Tuning an antibody against a Chryseobacterium secreted protein

The target was a putative secreted protein (Por secretion system target) from Chryseobacterium: MKNSCAETFSKTITIGSLGTADMKVQPELTFYPNPVKDFCHIKSKEKIKDIMVYDMAQRKLSDWKSLHTYDIQLDFSTYSKGVYMISILYENDRRESIKIMVK

The starting antibody Fv, numbered sequentially along each chain, was: VH: EVQLVESGGGLVQPGGSLRLSCATSGFTSDYDWSSWVRQAPGKGLVWIGEVNAHGDIINYTPSLKDQFTISRDNAKNTLYLQMNSLRAEDTAVYYCTRNDHNGYILRSGLFTYWGQGTLVTVSS VL: DIQMTQSPSSLSASVGDRVTITCRASQDIRKALNWYQQKPGKAPKLLIYYADKLQSGVPSRFSGSGSGTDFTFTISSLQPEDIATYYCQQYRKPPWTFGQGTKLEIK

Modelled complex:
């Protein structure tokens, strides 16, 4: 099966100190594949502390704490088909959410 | 060094109750999905249930849900199995297990680390 | 619930033999299958995950294959320390379930 996850990027741009002509935009978070059948790769330039997974009814299905990593895989092989929200807590307490489709 | 140590097993009368404990230490991440699994003498492995890292999601084998309660106390690094209305068929070695996630693959249903087990004997 | 059936229930083999154990799932589990070794008087030890991935520190004589409903566990050259009962376990859907075990003895 083809990996069909479209990568979704979340970016932070520091404006002012870098100047507007310097477009060094680096994705802070990449994830693939989406849709996912088995494993979703999550890579971040910020250090990840916790990950939580919710269904679209906002029920928490899973979590992991104290990961201390930049690069992980989520095993979705046990999840029913559908759309899920992945909430990421970074070491600096910043939060970010992404949606992923499990097929 | 990673350790899981079960305690609280022993002889109990039918209809009785018992609480098992699993002390954990040596993990680089303090919390992950953890399970209880049992094995009757000379028999195979049966998953009882699991609890997530935060202790707020608990899943059971449906046929065992009415007898067993799983909890954790993260301040004490301890998992618990409360066992009620025990019957002879509940005689088994009870293991606690923990998933391995050393930062790379996050999943449930993987039993990477096991304690030594504690024997529960339900007998008159 | 997904039922896991192992074959054979027991076997004897000589040191150096190739040993094969099979595991069948009652429904499609893709590759969500683990293999464990349990030596007498000890807790189980994870050997193989995701049907064919070797757990860290496990000797390369152990391997797994398969997908869907039919899975195979192989010891390429049996060693004396491999006396154990071997279990497959699915993690496609809760409850997580094990095969009944295969007892391996050395002749």
């Amino acid at each position: 099966m083809k990996n069909s996850c479209a990568e979704t990027f979340s970016k932070t741009i520091t404006i002012g100190s870098l100047g507007t002509a310097d477009m060094k935009v680096q994705p802070e978070l990449t994830f693939y594949p989406n849709p996912v059948k088995d494993f979703c790769h999550i890579k971040s330039k910020e250090k990840i502390k916790d990950i939580m997974v919710y269904d679209m009814a906002q029920r928490k299905l899973s979590d992991w704490k104290s990961l201390h990593t930049y690069d992980i895989q989520l095993d979705f092989s046990t999840y029913s088909k559908g759309v899920y929200m992945i909430s990421i807590l970074y070491e600096n307490d910043r939060r970010e959410s992404i949606k992923i489709m499990v097929k | 060094e990673v350790q899981l140590v079960e305690s609280g097993g022993g002889l109990v009368q039918p209809g009785g109750s018992l609480r098992l404990s699993c002390a954990t230490s040596g993990f680089t991440s303090d919390y992950d999905w953890s399970s209880w699994v049992r094995q009757a003498p000379g028999k195979g492995l049966v998953w009882i249930g699991e609890v997530n890292a935060h202790g707020d999601i608990i899943n059971y084998t449906p046929s065992l849900k009415d007898q067993f309660t799983i909890s954790r106390d993260n301040a004490k690094n301890t998992l618990y199995l409360q066992m009620n209305s025990l019957r002879a068929e509940d005689t088994a070695v009870y293991y606690c297990t923990r998933n391995d996630h050393n930062g790379y693959i996050l999943r449930s249903g993987l039993f990477t680390y096991w304690g030594q087990g504690t024997l529960v004997t339900v007998s008159s | 619930d997904i039922q896991m059936t192992q074959s054979p229930s027991s076997l004897s083999a000589s040191v150096g033999d190739r040993v094969t154990i099979t595991c069948r799932a009652s429904q499609d589990i893709r590759k969500a299958l683990n293999w464990y070794q349990q030596k007498p008087g000890k807790a189980p030890k994870l050997l193989i995950y995701y049907a064919d991935k070797l757990q860290s520190g496990v000797p390369s004589r152990f391997s797994g294959s398969g997908s869907g409903t039919d899975f195979t566990f192989t010891i390429s050259s049996l060693q004396p320390e491999d006396i154990a009962t071997y279990y497959c376990q699915q993690y496609r859907k809760p409850p997580w379930t094990f095969g009944q075990g295969t007892k391996l003895e050395i002749k």

All structures and binding outcomes here were predicted from modeled interfaces rather than measured.

The first step was heavy-chain D32E + light-chain Y50M. Asp32 in CDR-H1 grazed the target's Trp64, while Tyr50 in CDR-L2 hydrogen-bonded to its Asp38 and rested against Phe39. The variant scored below the starting design, which remained the baseline. Its placement was too uncertain to explain why.

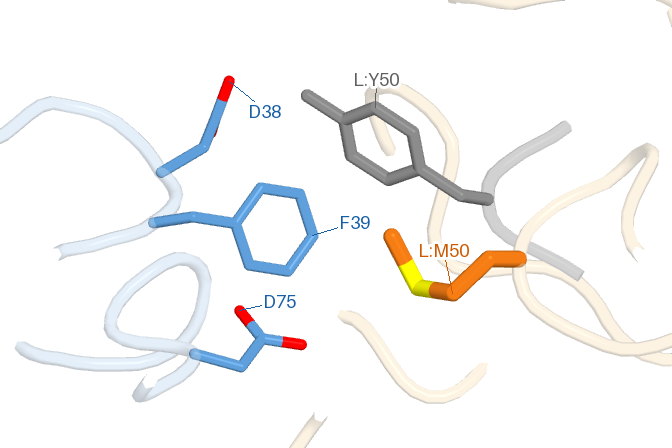
Light-chain Y50M near target Asp38, Phe39 and Asp75, with old side chains gray, new ones orange and target residues blue. These views use one predicted model apiece and draw its polar contacts as dashes; the discussion ignores those that don't recur across predictions.

Next came heavy-chain Y31R + A53G + L106P. Tyr31 and Ala53 touched the target's Lys65, and Ala53's backbone bonded to Asp63. Leu106 in CDR-H3 nestled among target Ile51, Trp64, Leu67, Ile72 and Leu74, pairing its backbone with Gln73 and Asp75. Predicted affinity was lower. No reliable pose emerged, though proline, lacking an amide hydrogen, could have disrupted that pairing.

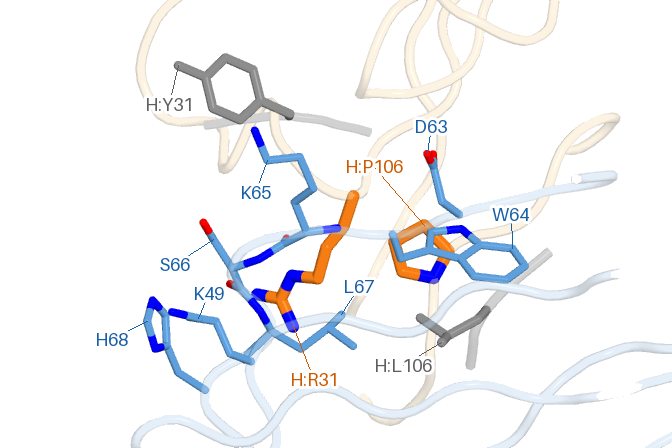
Heavy-chain L106P and Y31R, overlaid on the earlier pose, near target Trp64, Lys65 and Leu67.

Step three was heavy-chain Y104G + light-chain Y91R. Tyr104 paired its backbone with the target's Gln73, and Tyr91 in CDR-L3 hydrogen-bonded to its Asp75. Predicted affinity was higher, making this the baseline. Gly104 kept the pairing, while Arg91 formed a salt bridge with Asp75 and touched target Thr78. Charge complementarity may have helped, but neither mutation was isolated.

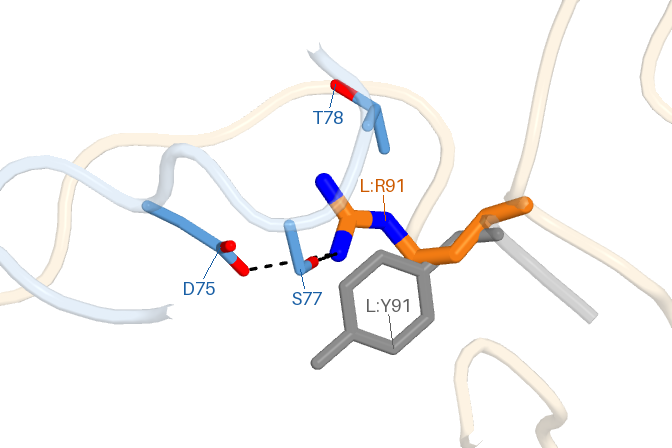
Light-chain Y91R beside target Asp75, Ser77 and Thr78.

Heavy-chain H54D then replaced a CDR-H2 histidine that hydrogen-bonded to the target's Asp63 and leaned on Lys65. It scored above the baseline and was kept. Asp54 retained a backbone bond to Asp63 and gained a salt bridge with target Lys60. The neighboring lysines apparently outweighed the cost of bringing two aspartates together.

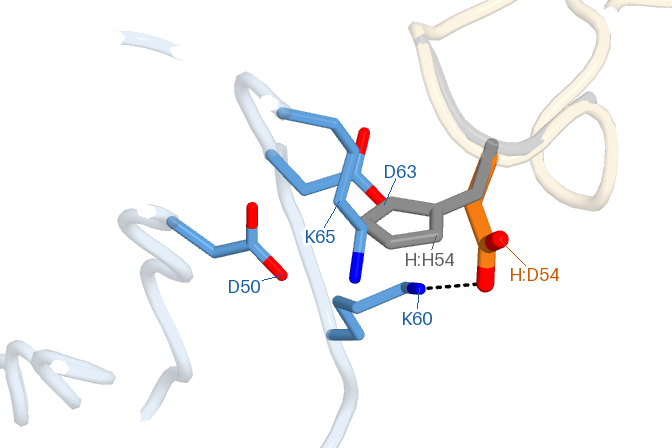
Heavy-chain H54D among target Lys60, Asp63 and Lys65.

Step five combined heavy-chain D56S + light-chain R30K + R91Y. Asp56, Arg30 and Arg91 formed salt bridges with the target's Lys60, Asp38 and Asp75, respectively, and Arg30 also bonded to the target backbone. Predicted affinity came out lower. Ser56 and Lys30 only skimmed the surface, and Tyr91 lay against target Thr78. The lost charge pairs probably mattered, in unknown proportions.

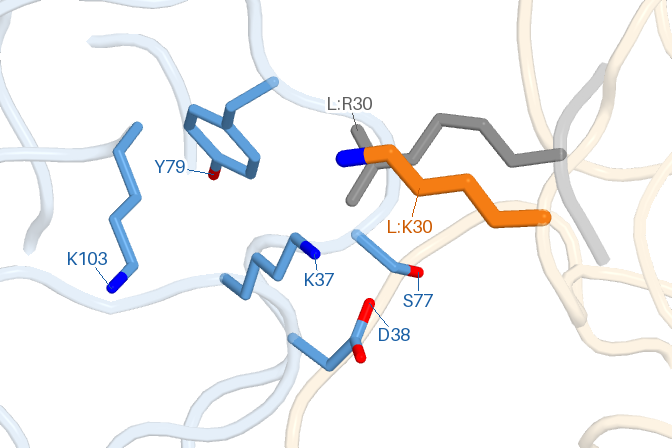
Light-chain R30K near target Lys37, Asp38 and Ser77.

Heavy-chain R107M altered a CDR-H3 arginine that now lay against the target's Asp75 without its original salt bridge. This mutation scored above the baseline and was carried forward. Met107 touched both Asp75 and target Phe39. With light-chain Arg91 already supplying positive charge, a flexible nonpolar side chain likely suited the nearby aromatic ring better.

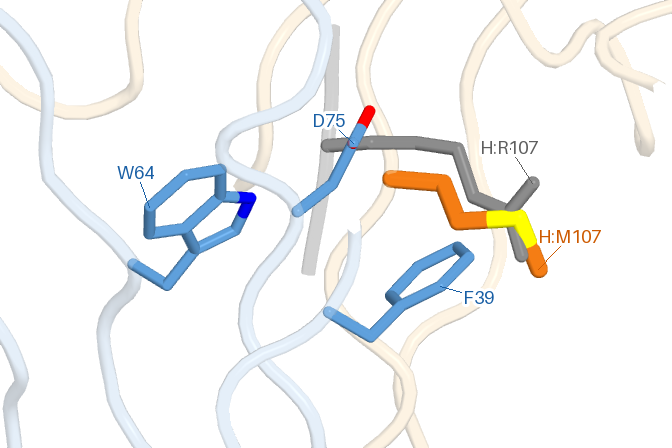
Heavy-chain R107M near target Phe39, Trp64 and Asp75.

Heavy-chain D30S came next, at a CDR-H1 aspartate hydrogen-bonded to the target's Ser66. Predicted affinity was essentially unchanged, so the baseline stood. Ser30 merely brushed target Lys65 and Ser66, suggesting that the lost bond contributed little.

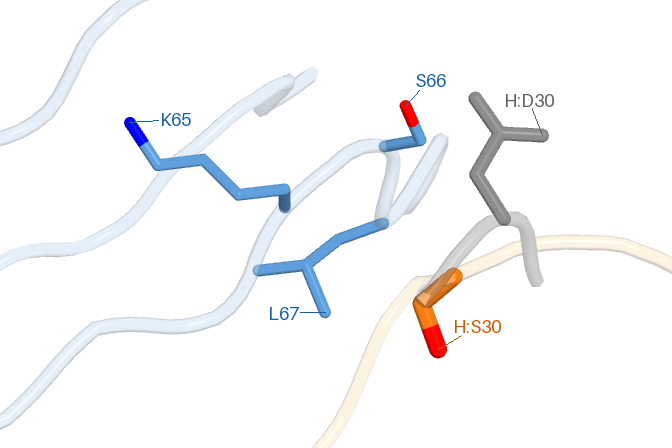
Heavy-chain D30S near target Lys65, Ser66 and Leu67, with the old binder overlaid on the new pose.

Step eight was heavy-chain I57V + S108D + light-chain Y50S. Ile57 rested on the target's Lys60 and Leu61, Ser108 grazed its Thr78, and Tyr50 met its Phe39. The variant scored level with the baseline and was set aside. Val57 preserved its contacts, Asp108 stayed marginal, and Ser50 lost touch. Tyr50 therefore seemed dispensable, unless the other mutations compensated.

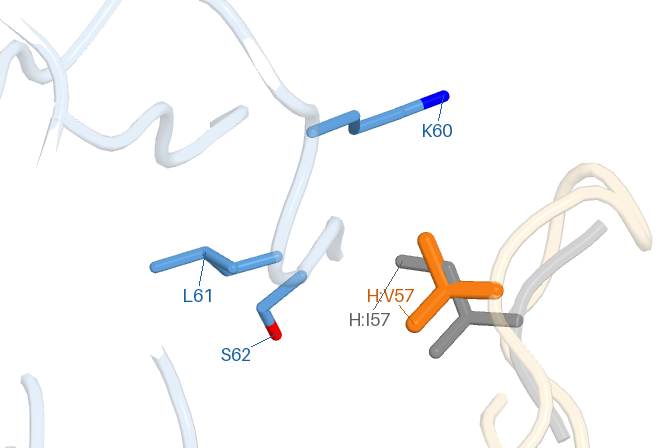
Heavy-chain I57V beside target Lys60, Leu61 and Ser62.

Light-chain R92F replaced a CDR-L3 arginine bonded to the backbone of the target's Ser77. Predicted affinity was higher, and this became the baseline. Phe92 settled against target Thr78. Meanwhile light-chain Arg30 gave up target Lys37 and Asp38 and gained a bond to the backbone of Tyr79. Contact with Thr78 or this rearrangement could explain the gain.

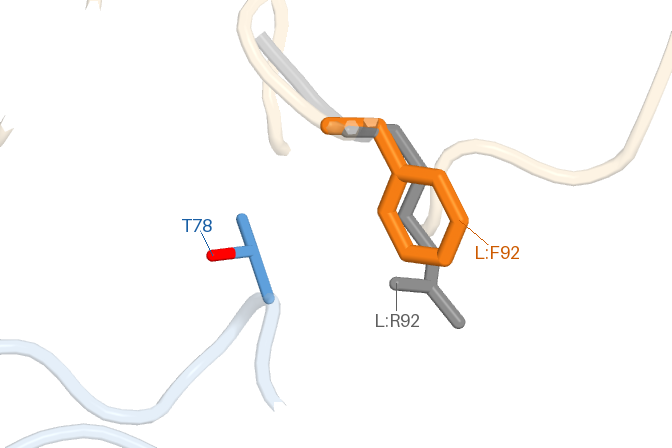
Light-chain R92F beside target Thr78, with the old binder overlaid on the new pose.

Light-chain R30V + A32G followed in CDR-L1. Arg30 bonded to the backbone of the target's Ser77 and Tyr79, while Ala32 grazed Thr78. The pair scored far below the baseline. Neither replacement held a contact. Valine cannot supply arginine's side-chain hydrogen bonds, a plausible cause, although glycine might also have loosened the loop.

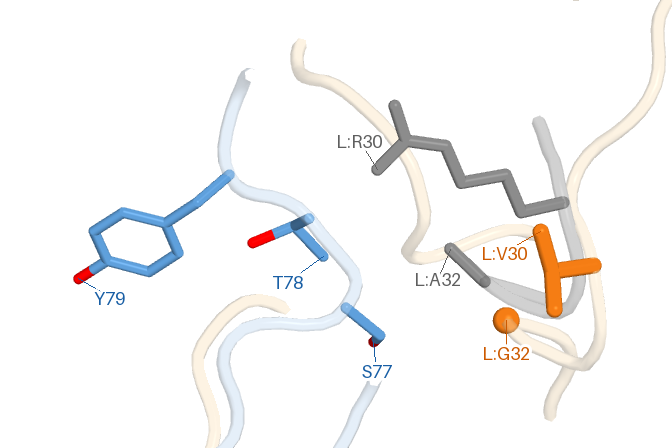
Light-chain R30V and A32G near target Ser77, Thr78 and Tyr79.

Heavy-chain D30S was then tried on the current baseline, where Asp30 still bonded to the target's Ser66. Predicted affinity again held steady, and the mutation was not kept. Ser30 made only glancing contact, reinforcing the inference that this bond mattered little.

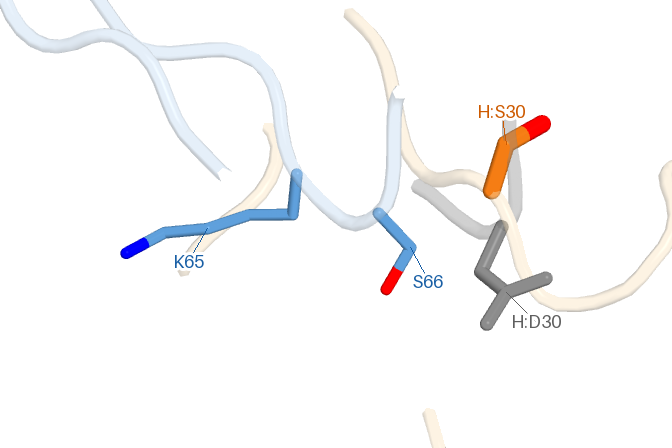
Heavy-chain D30S near target Lys65 and Ser66.

Step twelve was heavy-chain H101N + G104Y + light-chain F92R. His101 in CDR-H3 touched the target's Leu67, Gly104 paired with its Gln73, and Phe92 rested on its Thr78. Predicted affinity was much lower. Asn101 hardly reached the target, Tyr104 added no contact, and Arg92 returned to target Ser77 as light-chain Arg30 swung back to Lys37 and Asp38. Undoing R92F probably accounted for part of the drop.

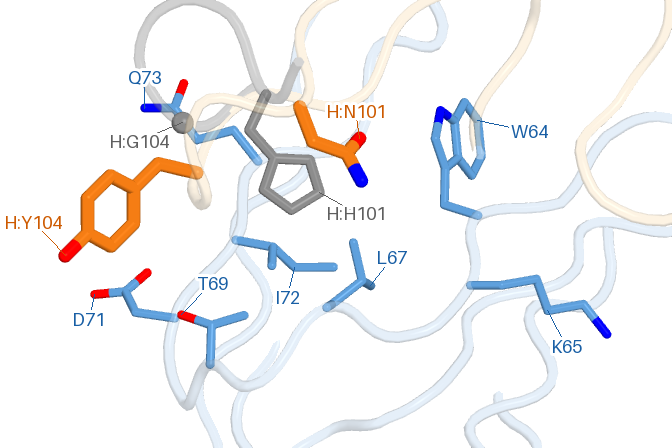
Heavy-chain G104Y and H101N near target Leu67, Ile72 and Gln73.

Heavy-chain G104I + I105L changed the glycine paired with the target's Gln73 and the isoleucine lying across its Phe39, Gln73 and Asp75. The result scored below the baseline. Those contacts survived, and Ile104 added packing against Gln73, but heavy-chain Trp33 and Asp30 lost interactions with target Trp64 and Ser66. A reshaped CDR-H3 may have shifted the wider fit.

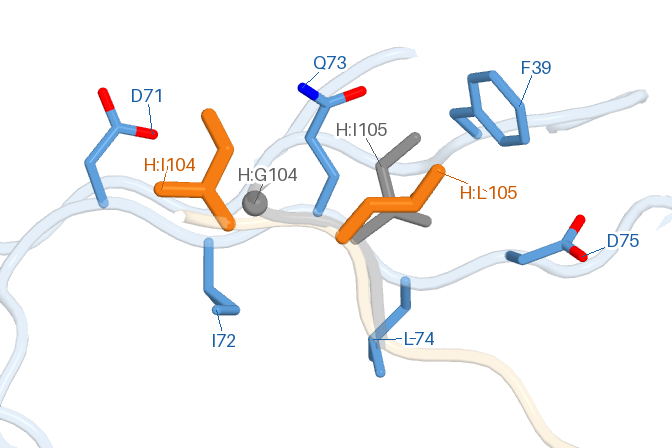
Heavy-chain I105L and G104I near target Phe39, Gln73 and Asp75.

Heavy-chain G104H + L106M changed that glycine again, along with the leucine seated among the target's Trp64, Leu67, Ile72 and Leu74. Predicted affinity was lower. Met106 kept leucine's partners, and His104 added hydrogen bonds to target Thr69 and the Asp71 backbone. These contacts did not explain the decline, and the extra bonds brought no net benefit.

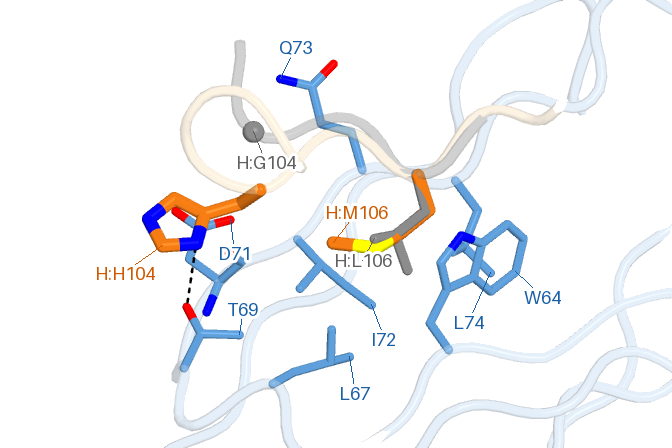
Heavy-chain L106M and G104H near target Trp64, Thr69, Asp71 and Leu74.

Step fifteen, heavy-chain H101Y + L106Y, replaced the histidine touching the target's Leu67 and the leucine in the same hydrophobic cluster. It scored well below the baseline. Tyr101 made no lasting contact, while Tyr106 kept leucine's partners. Heavy-chain Asp32 also lost a bond to target Trp64, so the bulkier rings may have crowded this region.

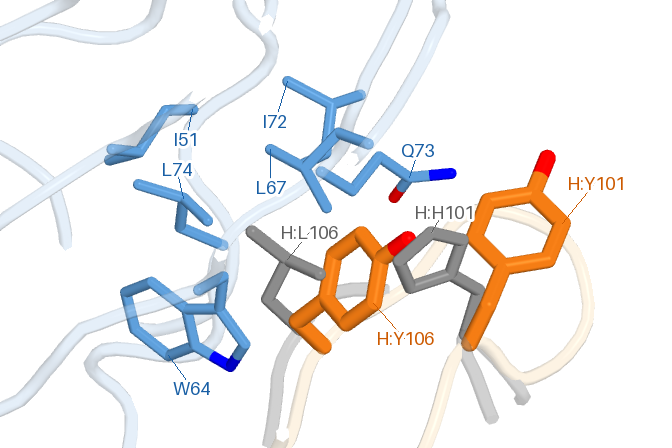
Heavy-chain L106Y and H101Y near target Trp64, Leu67, Ile72 and Leu74.

Light-chain F92Q exchanged the ring resting on the target's Thr78 for an amide. It scored about even with the baseline, and Phe92 stayed. Gln92 still lay against Thr78 and also bonded to its backbone. The position apparently needed no aromatic ring, provided the side chain reached Thr78.

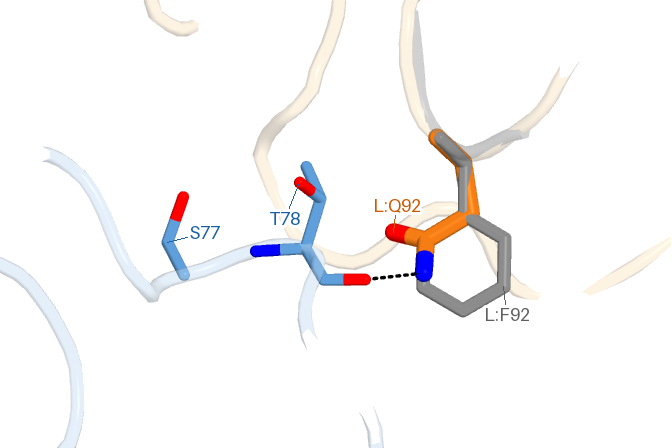
Light-chain F92Q beside target Ser77 and Thr78.

Step seventeen was heavy-chain D30S + D32G + light-chain P94L. Asp30 and Asp32 hydrogen-bonded to the target's Ser66 and Trp64, respectively, while Pro94 had no stable contact. Predicted affinity was higher, and all three mutations were kept. Ser30 met target Leu67, Gly32 only skimmed the surface, and Leu94 remained out of contact. Heavy-chain Asn99 now touched Trp64, perhaps because glycine made room. Since D30S alone had been neutral, the gain likely involved one or both of the other mutations.

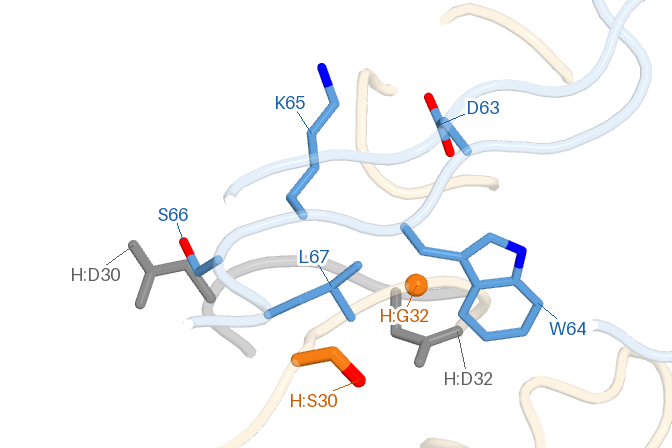
Heavy-chain D30S and D32G near target Trp64, Ser66 and Leu67, with the old binder overlaid on the new pose.

That variant was the best overall, scoring far above the start with a confidently predicted interface. It carried heavy-chain D30S + D32G + H54D + Y104G + R107M and light-chain Y91R + R92F + P94L.

Its sequence was: VH: EVQLVESGGGLVQPGGSLRLSCATSGFTSSYGWSSWVRQAPGKGLVWIGEVNADGDIINYTPSLKDQFTISRDNAKNTLYLQMNSLRAEDTAVYYCTRNDHNGGILMSGLFTYWGQGTLVTVSS VL: DIQMTQSPSSLSASVGDRVTITCRASQDIRKALNWYQQKPGKAPKLLIYYADKLQSGVPSRFSGSGSGTDFTFTISSLQPEDIATYYCQQRFKLPWTFGQGTKLEIK

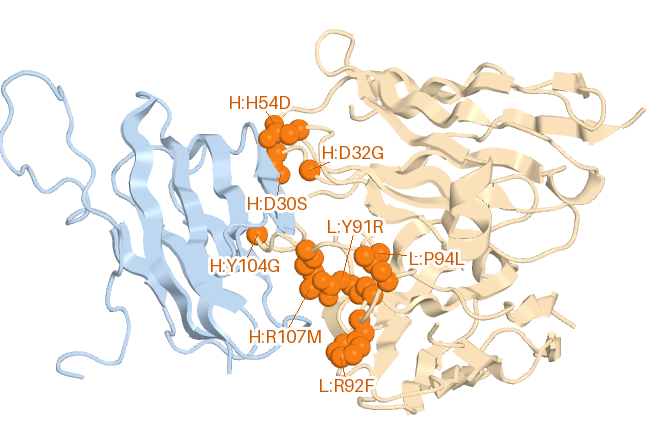
The final complex, with the target pale blue, the binder pale orange and changed side chains as orange spheres.

The predictions favored a CDR-H3 that paired its backbone with the target's Gln73 and Asp75 and placed heavy-chain Leu106 among target Trp64, Leu67, Ile72 and Leu74. Nonpolar heavy-chain Ile105 and Met107 covered the target's Phe39. Around this core, the favored design set heavy-chain Trp33 against target Ser62 and Trp64, acidic heavy-chain Asp54 and Asp56 toward the Lys60 and Lys65 patch, and basic light-chain Arg91 against target Asp75. At the target's Ser77 to Tyr79 loop, the predictions favored light-chain Arg30 as a hydrogen-bond donor, with phenylalanine or glutamine at light-chain position 92 reaching Thr78.

The predictions disfavored arginine at light-chain 92 and histidine at heavy-chain 54, relative to those choices. They also argued against enlarging heavy-chain Gly104, replacing heavy-chain His101 or Leu106, or giving up light-chain Arg30 or Arg91, although those warnings all came from combined mutations.